Designing a minibinder against a GDSL family lipolytic protein

The target is a lipolytic protein of the G-D-S-L family from Syntrophomonadaceae, and the sequence shown may be one domain of it. The binding site spans helices and loops and offers a mix of hydrophobic, polar and charged side chains.

Target sequence: MKRIVCLGDSLTYGFPYGPRTSWTTYLAEITGYEVINEGINGNTTGDMLRRFERSVLAHRPTHVVIMGGTNDVVWRESHDRIVDNLKRMVELAEANGIKPVLGLPIPIDDEEMERRLVRLREWIKAHAQAKNLPIIDFYSAFIDGNGNVIDSYFLDGAHPSRQGYEAMGRAIDPRVFDQGV

Starting minibinder, 63 residues: MPSPDPDLYDEFEERFREEHGGDPTAKEVVEALFVEQGVISPDDDPSDYEFELFAFYQELRAR

Every structure and outcome here is a computed prediction, and none comes from measurement. Each step makes replacements in the baseline, the best design so far.

Q: Step 1 makes Ala26Trp, Lys27Leu, Ser47Trp and Tyr57Ile. Binder Lys27 forms a salt bridge with target Asp47 and a hydrogen bond to the Gly42 backbone. Binder Lys27 and Tyr57 rest against target Trp75, with the tyrosine also bonding to its backbone. Binder Ala26 only grazes that tryptophan, and binder Ser47 brushes target Ile40 and Asn41. What follows?

A: Predicted affinity is lower, and no reliable binding pose emerges. Losing the lysine's and tyrosine's polar contacts may contribute, but the four replacements cannot be separated.

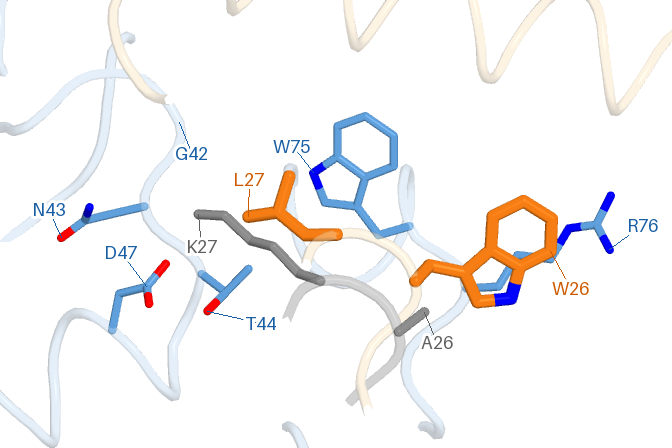
Lys27Leu and Ala26Trp near target Gly42, Asp47 and Trp75, with old side chains gray, new ones orange and target residues blue. Here and below, any dashes link polar atoms that lie close in one sampled model; the description keeps to bonds found in a majority of the models.

Q: Step 2 combines Asp23Arg and Lys27Thr. Binder Asp23, in a loop, holds target Arg81 through a salt bridge and a backbone hydrogen bond, while binder Lys27 pairs with target Asp47. How does the design fare?

A: It ranks worse, and its placement is uncertain. Neither new side chain can keep the old salt bridge, and the arginine may be repelled by target Arg81.

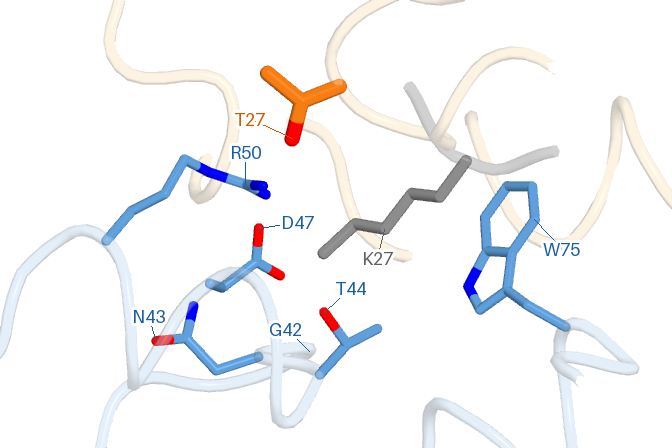
Lys27Thr, overlaid on the baseline pose, near target Gly42, Asp47 and Trp75.

Q: Step 3 tries Ala26Pro alone, at the start of binder helix 2, where alanine lightly touches target Trp75. What is the effect?

A: The predicted effect is negative, with no dependable pose. Proline may constrain the backbone awkwardly, but the faint original contact explains little.

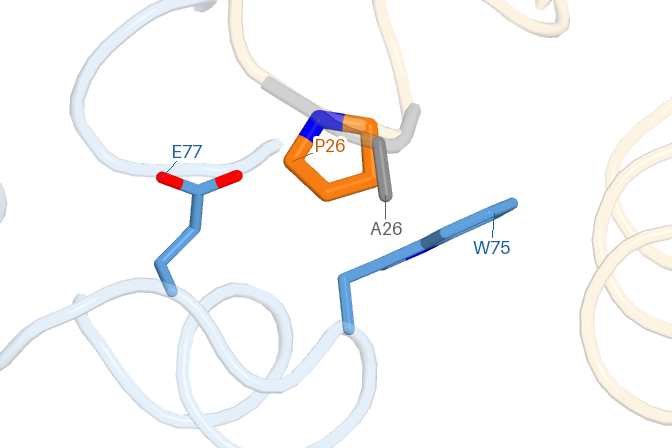
Ala26Pro beside target Trp75 and Glu77.

Q: Step 4 makes Asp23Trp and Val30Leu. The aspartate pairs with target Arg81, and the valine, in helix 2, lies against target Trp75. What do larger side chains do here?

A: Together they are expected to hurt. The complex cannot be modelled with confidence, perhaps because the salt bridge disappears or the leucine crowds the target's tryptophan.

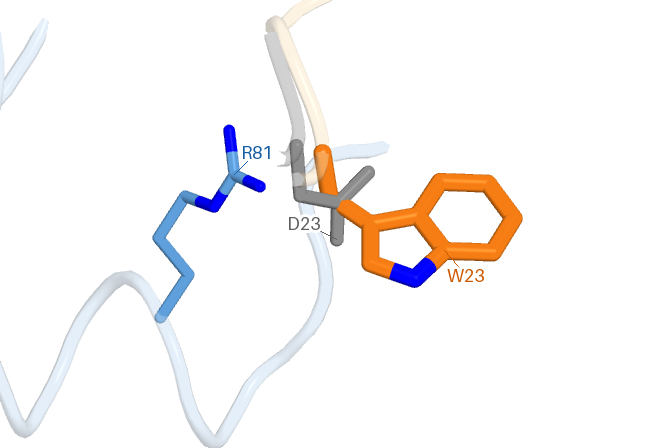
Asp23Trp, overlaid on the baseline pose, near target Arg81.

Q: Step 5 makes Ala26Tyr, Lys27Arg, Glu50Ser and Phe51Gln. The alanine grazes target Trp75, and the lysine contacts target Gly42, Asp47 and Trp75. In helix 3, the glutamate touches target Asn41 and bonds to the Gly42 backbone, while the phenylalanine meets target Phe15. What happens?

A: Predicted affinity is far higher, and this becomes the baseline. Binder Tyr26 settles against target Trp75, and binder Arg27 keeps its contacts with target Asp47 and Trp75, despite nearing the like-charged Arg50. Binder Ser50 hydrogen-bonds to target Asn43 and the backbones of Asn41 and Asn43, while binder Gln51 bonds to target Asn41.

The pose shifts as well. Binder Glu28 leaves target Arg50 and takes over target Arg81 from binder Asp23. Binder Asp45 pairs with target Arg54, and binder Thr25 bonds to target Glu77. Fuller cover of the tryptophan and a better polar match to the asparagine loop probably contribute, though no single replacement can take the credit.

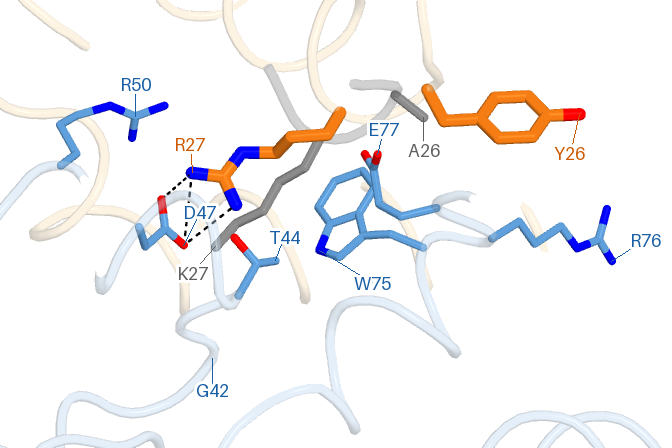
Lys27Arg and Ala26Tyr near target Asp47, Arg50 and Trp75.

Q: Step 6 combines Ser41Asp and Phe54Val. The serine sits in a binder loop with no steady target contact, and the phenylalanine, in helix 3, presses against target Val74 and Trp75. Which way does the prediction move?

A: Predicted affinity increases, and both replacements are carried forward. Binder Val54 touches target Trp75, and binder Gln58 now reaches target Val74. Binder Glu31 no longer sits near the like-charged target Asp47, though binder Gln51 loses a hydrogen bond to target Asn41. The smaller valine may let the helix seat better, but its effect is not isolated.

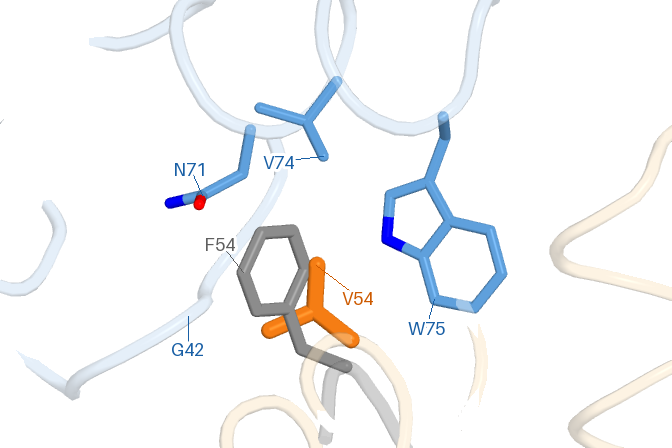
Phe54Val near target Asn71, Val74 and Trp75.

Q: Step 7 tries Pro46Leu. The proline opens binder helix 3 and leans on target Arg50. How does leucine compare?

A: It ranks far worse, leaving no trustworthy pose. The rigid proline ring probably shapes the start of the helix and positions its neighbours, which a flexible leucine would not.

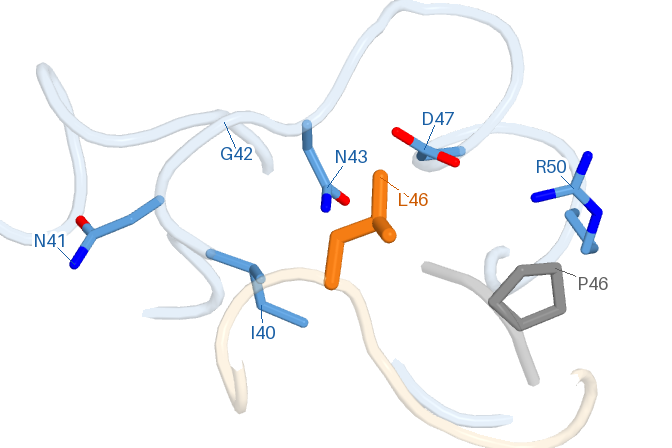
Pro46Leu, overlaid on the baseline pose, near target Asn43, Asp47 and Arg50.

Q: Step 8 makes Arg27Lys and Gln51Ile. The arginine contacts target Asp47 and Trp75, and the glutamine lies against target Asn41, their backbones hydrogen-bonded. What is the result?

A: Predicted affinity decreases sharply, and the pose is unresolved. Lysine preserves the charge, so a branched, nonpolar isoleucine beside the polar loop is a plausible cause, though either replacement could matter.

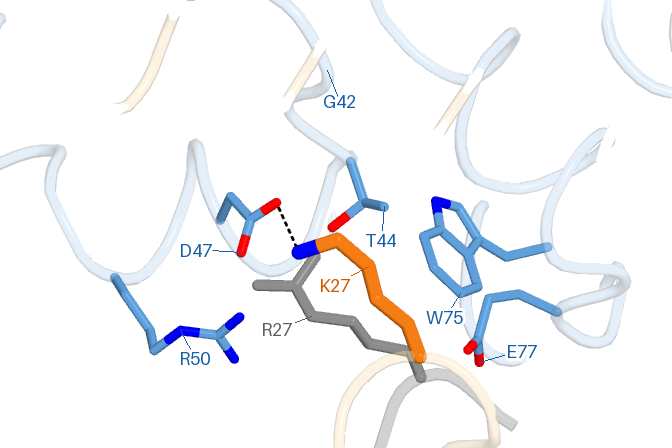
Arg27Lys near target Asp47, Arg50 and Trp75.

Q: Step 9 tries Glu36Asp, shortening a helix 2 side chain that has no lasting contact with the target. What does this do?

A: The predicted effect is strongly negative, with no reliable pose. Interface contacts do not explain it. Aspartate favors helices less than glutamate does, so the binder's own fold may suffer.

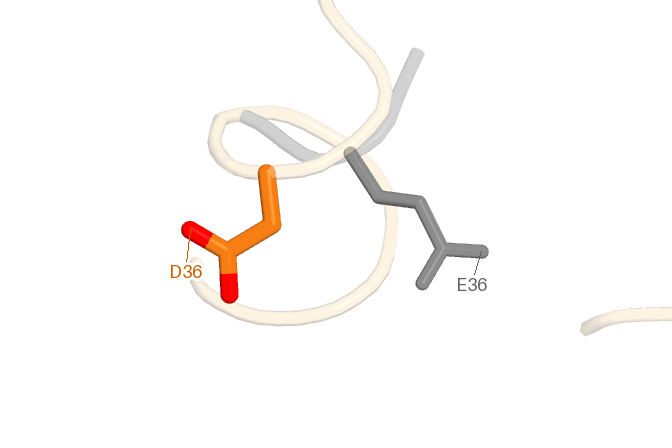
Glu36Asp, overlaid on the baseline pose, with no target residue close enough to draw.

Q: Step 10 tries Ser47Asp in helix 3. The serine now hydrogen-bonds to target Arg50 and the backbone of target Asp47, and its own backbone bonds to target Asn43. How does a negative charge fare here?

A: Predicted affinity is much lower. The new aspartate forms salt bridges with target Arg50 and Arg54, but sits close to target Asp47. Elsewhere, binder Thr25 loses its bond to target Glu77, and binder Glu28 its bridge to target Arg81. Repulsion and these losses seem to outweigh the gains.

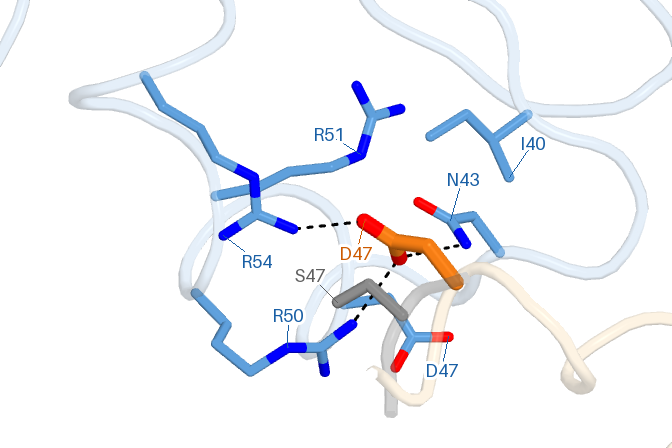
Ser47Asp among target Asn43, Asp47, Arg50 and Arg54.

Q: Step 11 tries Gly21Pro, at a binder loop position with no steady target contact. What is predicted?

A: The design ranks better and becomes the baseline. The proline makes no steady contact either, but binder Gln51 regains its hydrogen bond to target Asn41, while binder Thr25 parts from target Arg81. A stiffer loop may help indirectly, though the contacts do not establish this.

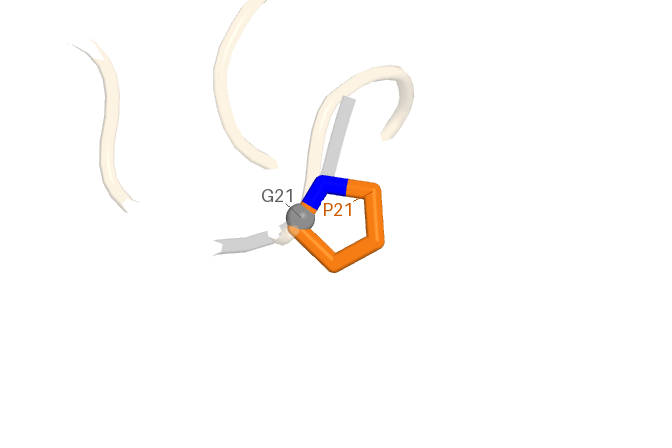
Gly21Pro, with no target residue close enough to draw.

Q: Step 12 tries Tyr26Lys, where the binder's ring rests on target Trp75. What comes of a long, charged side chain?

A: It is expected to hurt greatly, and no convincing pose remains. A flexible lysine probably cannot replace the broad, flat surface that tyrosine offers the tryptophan.

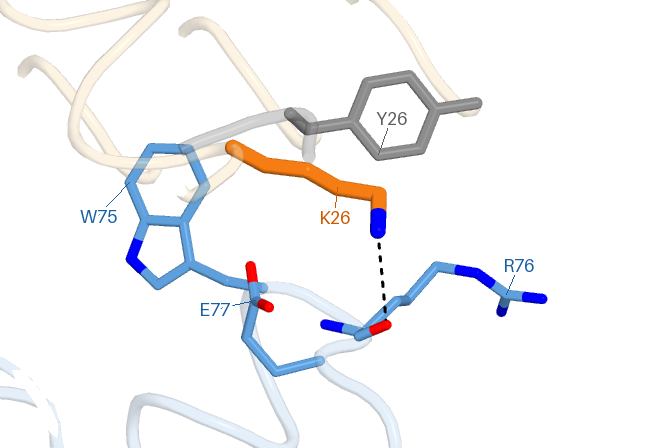
Tyr26Lys near target Trp75, Arg76 and Glu77.

Q: Step 13 combines Tyr26Pro and Val54Phe. Both old residues touch target Trp75, and in this baseline the valine also meets target Val74. How does the pair rank?

A: It ranks far worse. The phenylalanine keeps both of the valine's contacts, but the proline hardly reaches the tryptophan. Binder Ser47, Gln51 and Gln58 lose contacts with target Arg50, Asn41 and Val74, respectively. The missing tyrosine ring and extra bulk under helix 3 may both contribute.

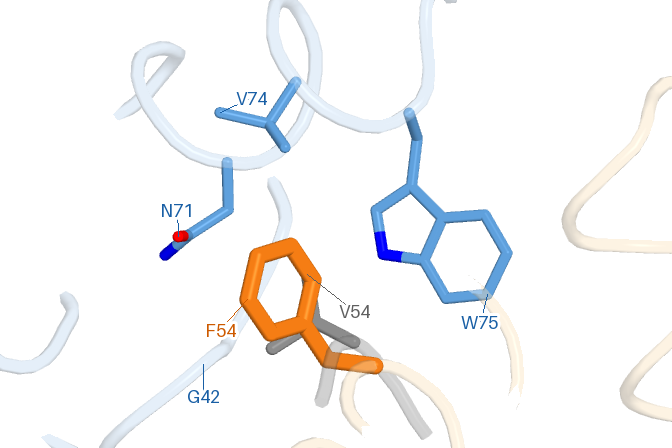
Val54Phe near target Asn71, Val74 and Trp75.

Q: Step 14 makes Val30Trp, Ser47His, Gln51Thr and Val54Gln. Both valines touch target Trp75, the serine bonds to target Asn43, Asp47 and Arg50, and the glutamine bonds to target Asn41. What follows?

A: Predicted affinity decreases greatly, and the binder cannot be placed reliably. Crowding, disrupted hydrogen bonds and a polar group on the hydrophobic patch are all possible causes.

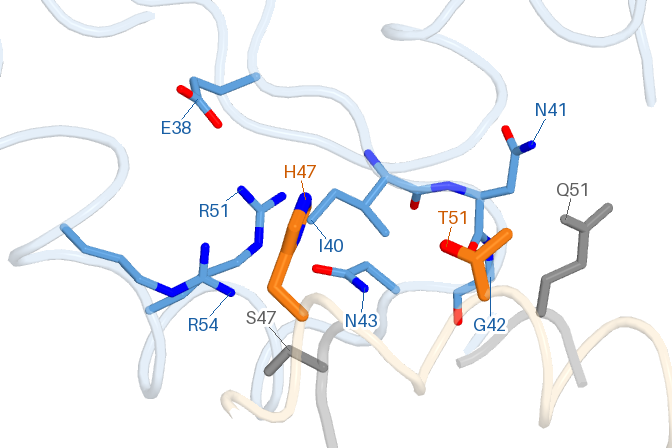
Ser47His and Gln51Thr, overlaid on the baseline pose, near target Ile40, Asn41 and Asn43.

Q: Step 15 combines Tyr26Asp and Asp48Ser. The tyrosine covers target Trp75, and the aspartate, in helix 3, forms a salt bridge with target Arg54. What is the effect?

A: The predicted effect is negative. Binder Asp26 only skims the tryptophan, and binder Ser48 has no steady partner. Binder Pro46 and Ser47 also lose contacts with target Arg50. Reduced packing and the lost salt bridge probably share the cost.

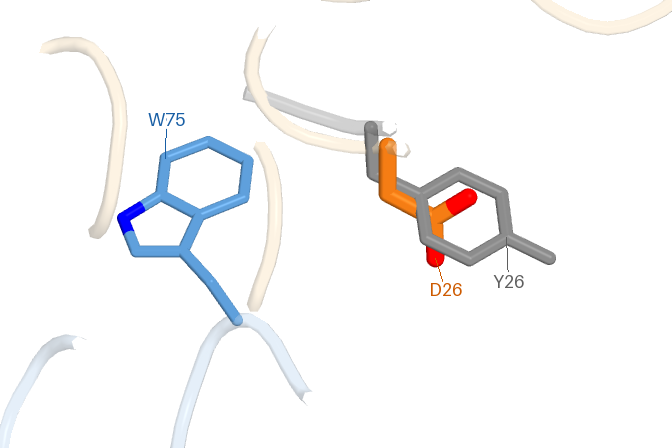
Tyr26Asp beside target Trp75.

Q: Step 16 makes Val30Leu, Pro46Leu, Gln51Asp and Gln58Arg. The old residues contact target Trp75, Arg50, Asn41 and Val74, respectively. How does this set fare?

A: Predicted affinity is far lower, with no dependable pose. Pro46Leu was very costly alone in step 7 and may be enough to explain this, so the other three are hard to judge.

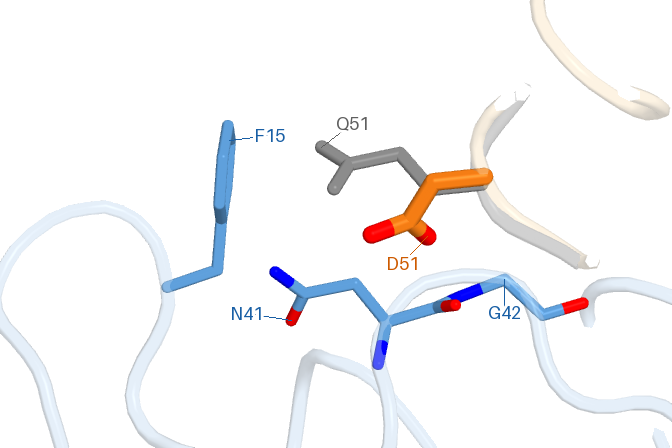
Gln51Asp, overlaid on the baseline pose, near target Phe15, Asn41 and Gly42.

Q: Step 17 makes Arg27Lys, Pro46Leu, Ser50His and Val54Phe. The arginine pairs with target Asp47, the proline touches target Arg50, the serine bonds to target Asn41 and Asn43, and the valine meets target Val74 and Trp75. What happens?

A: The design ranks far worse, and its pose shifts. The lysine keeps the salt bridge, but the leucine has no steady contact and the phenylalanine touches only target Val74. The histidine lies against target Phe15, Asn41 and Gly42 without the serine's hydrogen bonds. Binder Tyr26 leaves target Trp75, and binder Glu28 and Asp45 lose their salt bridges, while binder Asp23 regains target Arg81. The replacements in helix 3 probably unseat it.

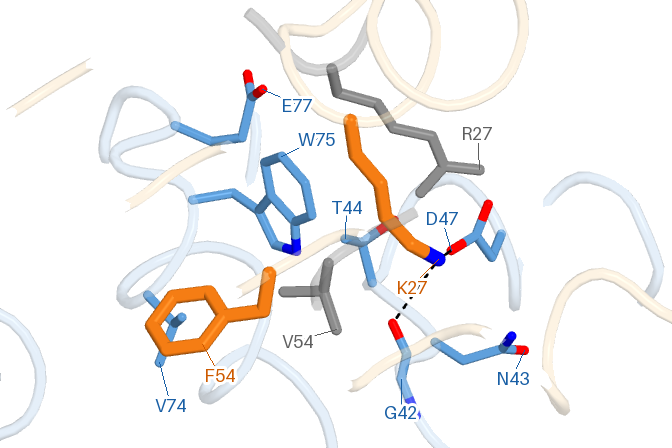
Arg27Lys and Val54Phe near target Gly42, Asp47, Val74 and Trp75.

The best design overall comes from step 11 and ranks far better than the start, with a confidently predicted interface. It carries Gly21Pro, Ala26Tyr, Lys27Arg, Ser41Asp, Glu50Ser, Phe51Gln and Phe54Val.

Final sequence: MPSPDPDLYDEFEERFREEHPGDPTYREVVEALFVEQGVIDPDDDPSDYSQELVAFYQELRAR

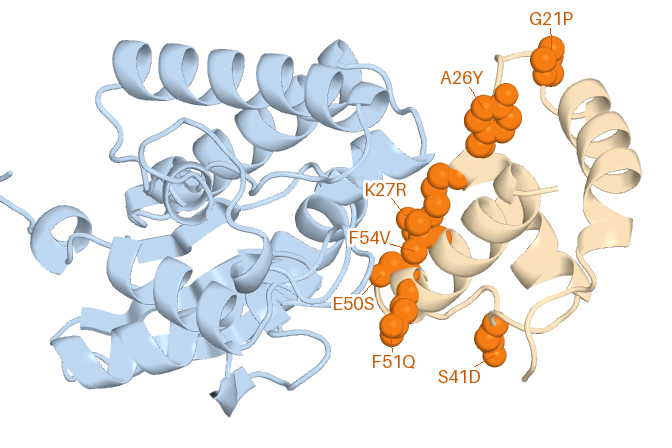
The final complex, with the target pale blue, the binder pale orange and side chains that differ from the start as orange spheres.

The predictions favor a binder that surrounds target Trp75, using an aromatic Tyr26 together with Val30, Leu53, a compact Val54 and Tyr57. Along the target's Asn41 to Asn43 loop, they favor neutral hydrogen-bonding side chains: small serines at binder positions 47 and 50, and glutamine at 51. Complementary charges complete the interface, pairing binder Arg27 with target Asp47, binder Glu28 with target Arg81, and binder Asp45 and Asp48 with target Arg54.

They also favor keeping binder Pro21, Glu36 and Pro46, probably for the shape they give the binder. They disfavor charged residues or proline at binder position 26, aspartate at 36 or 47, and leucine at 46. Bulky side chains at binder positions 30, 50 and 54 also look unfavorable, although that evidence comes only from combined replacements.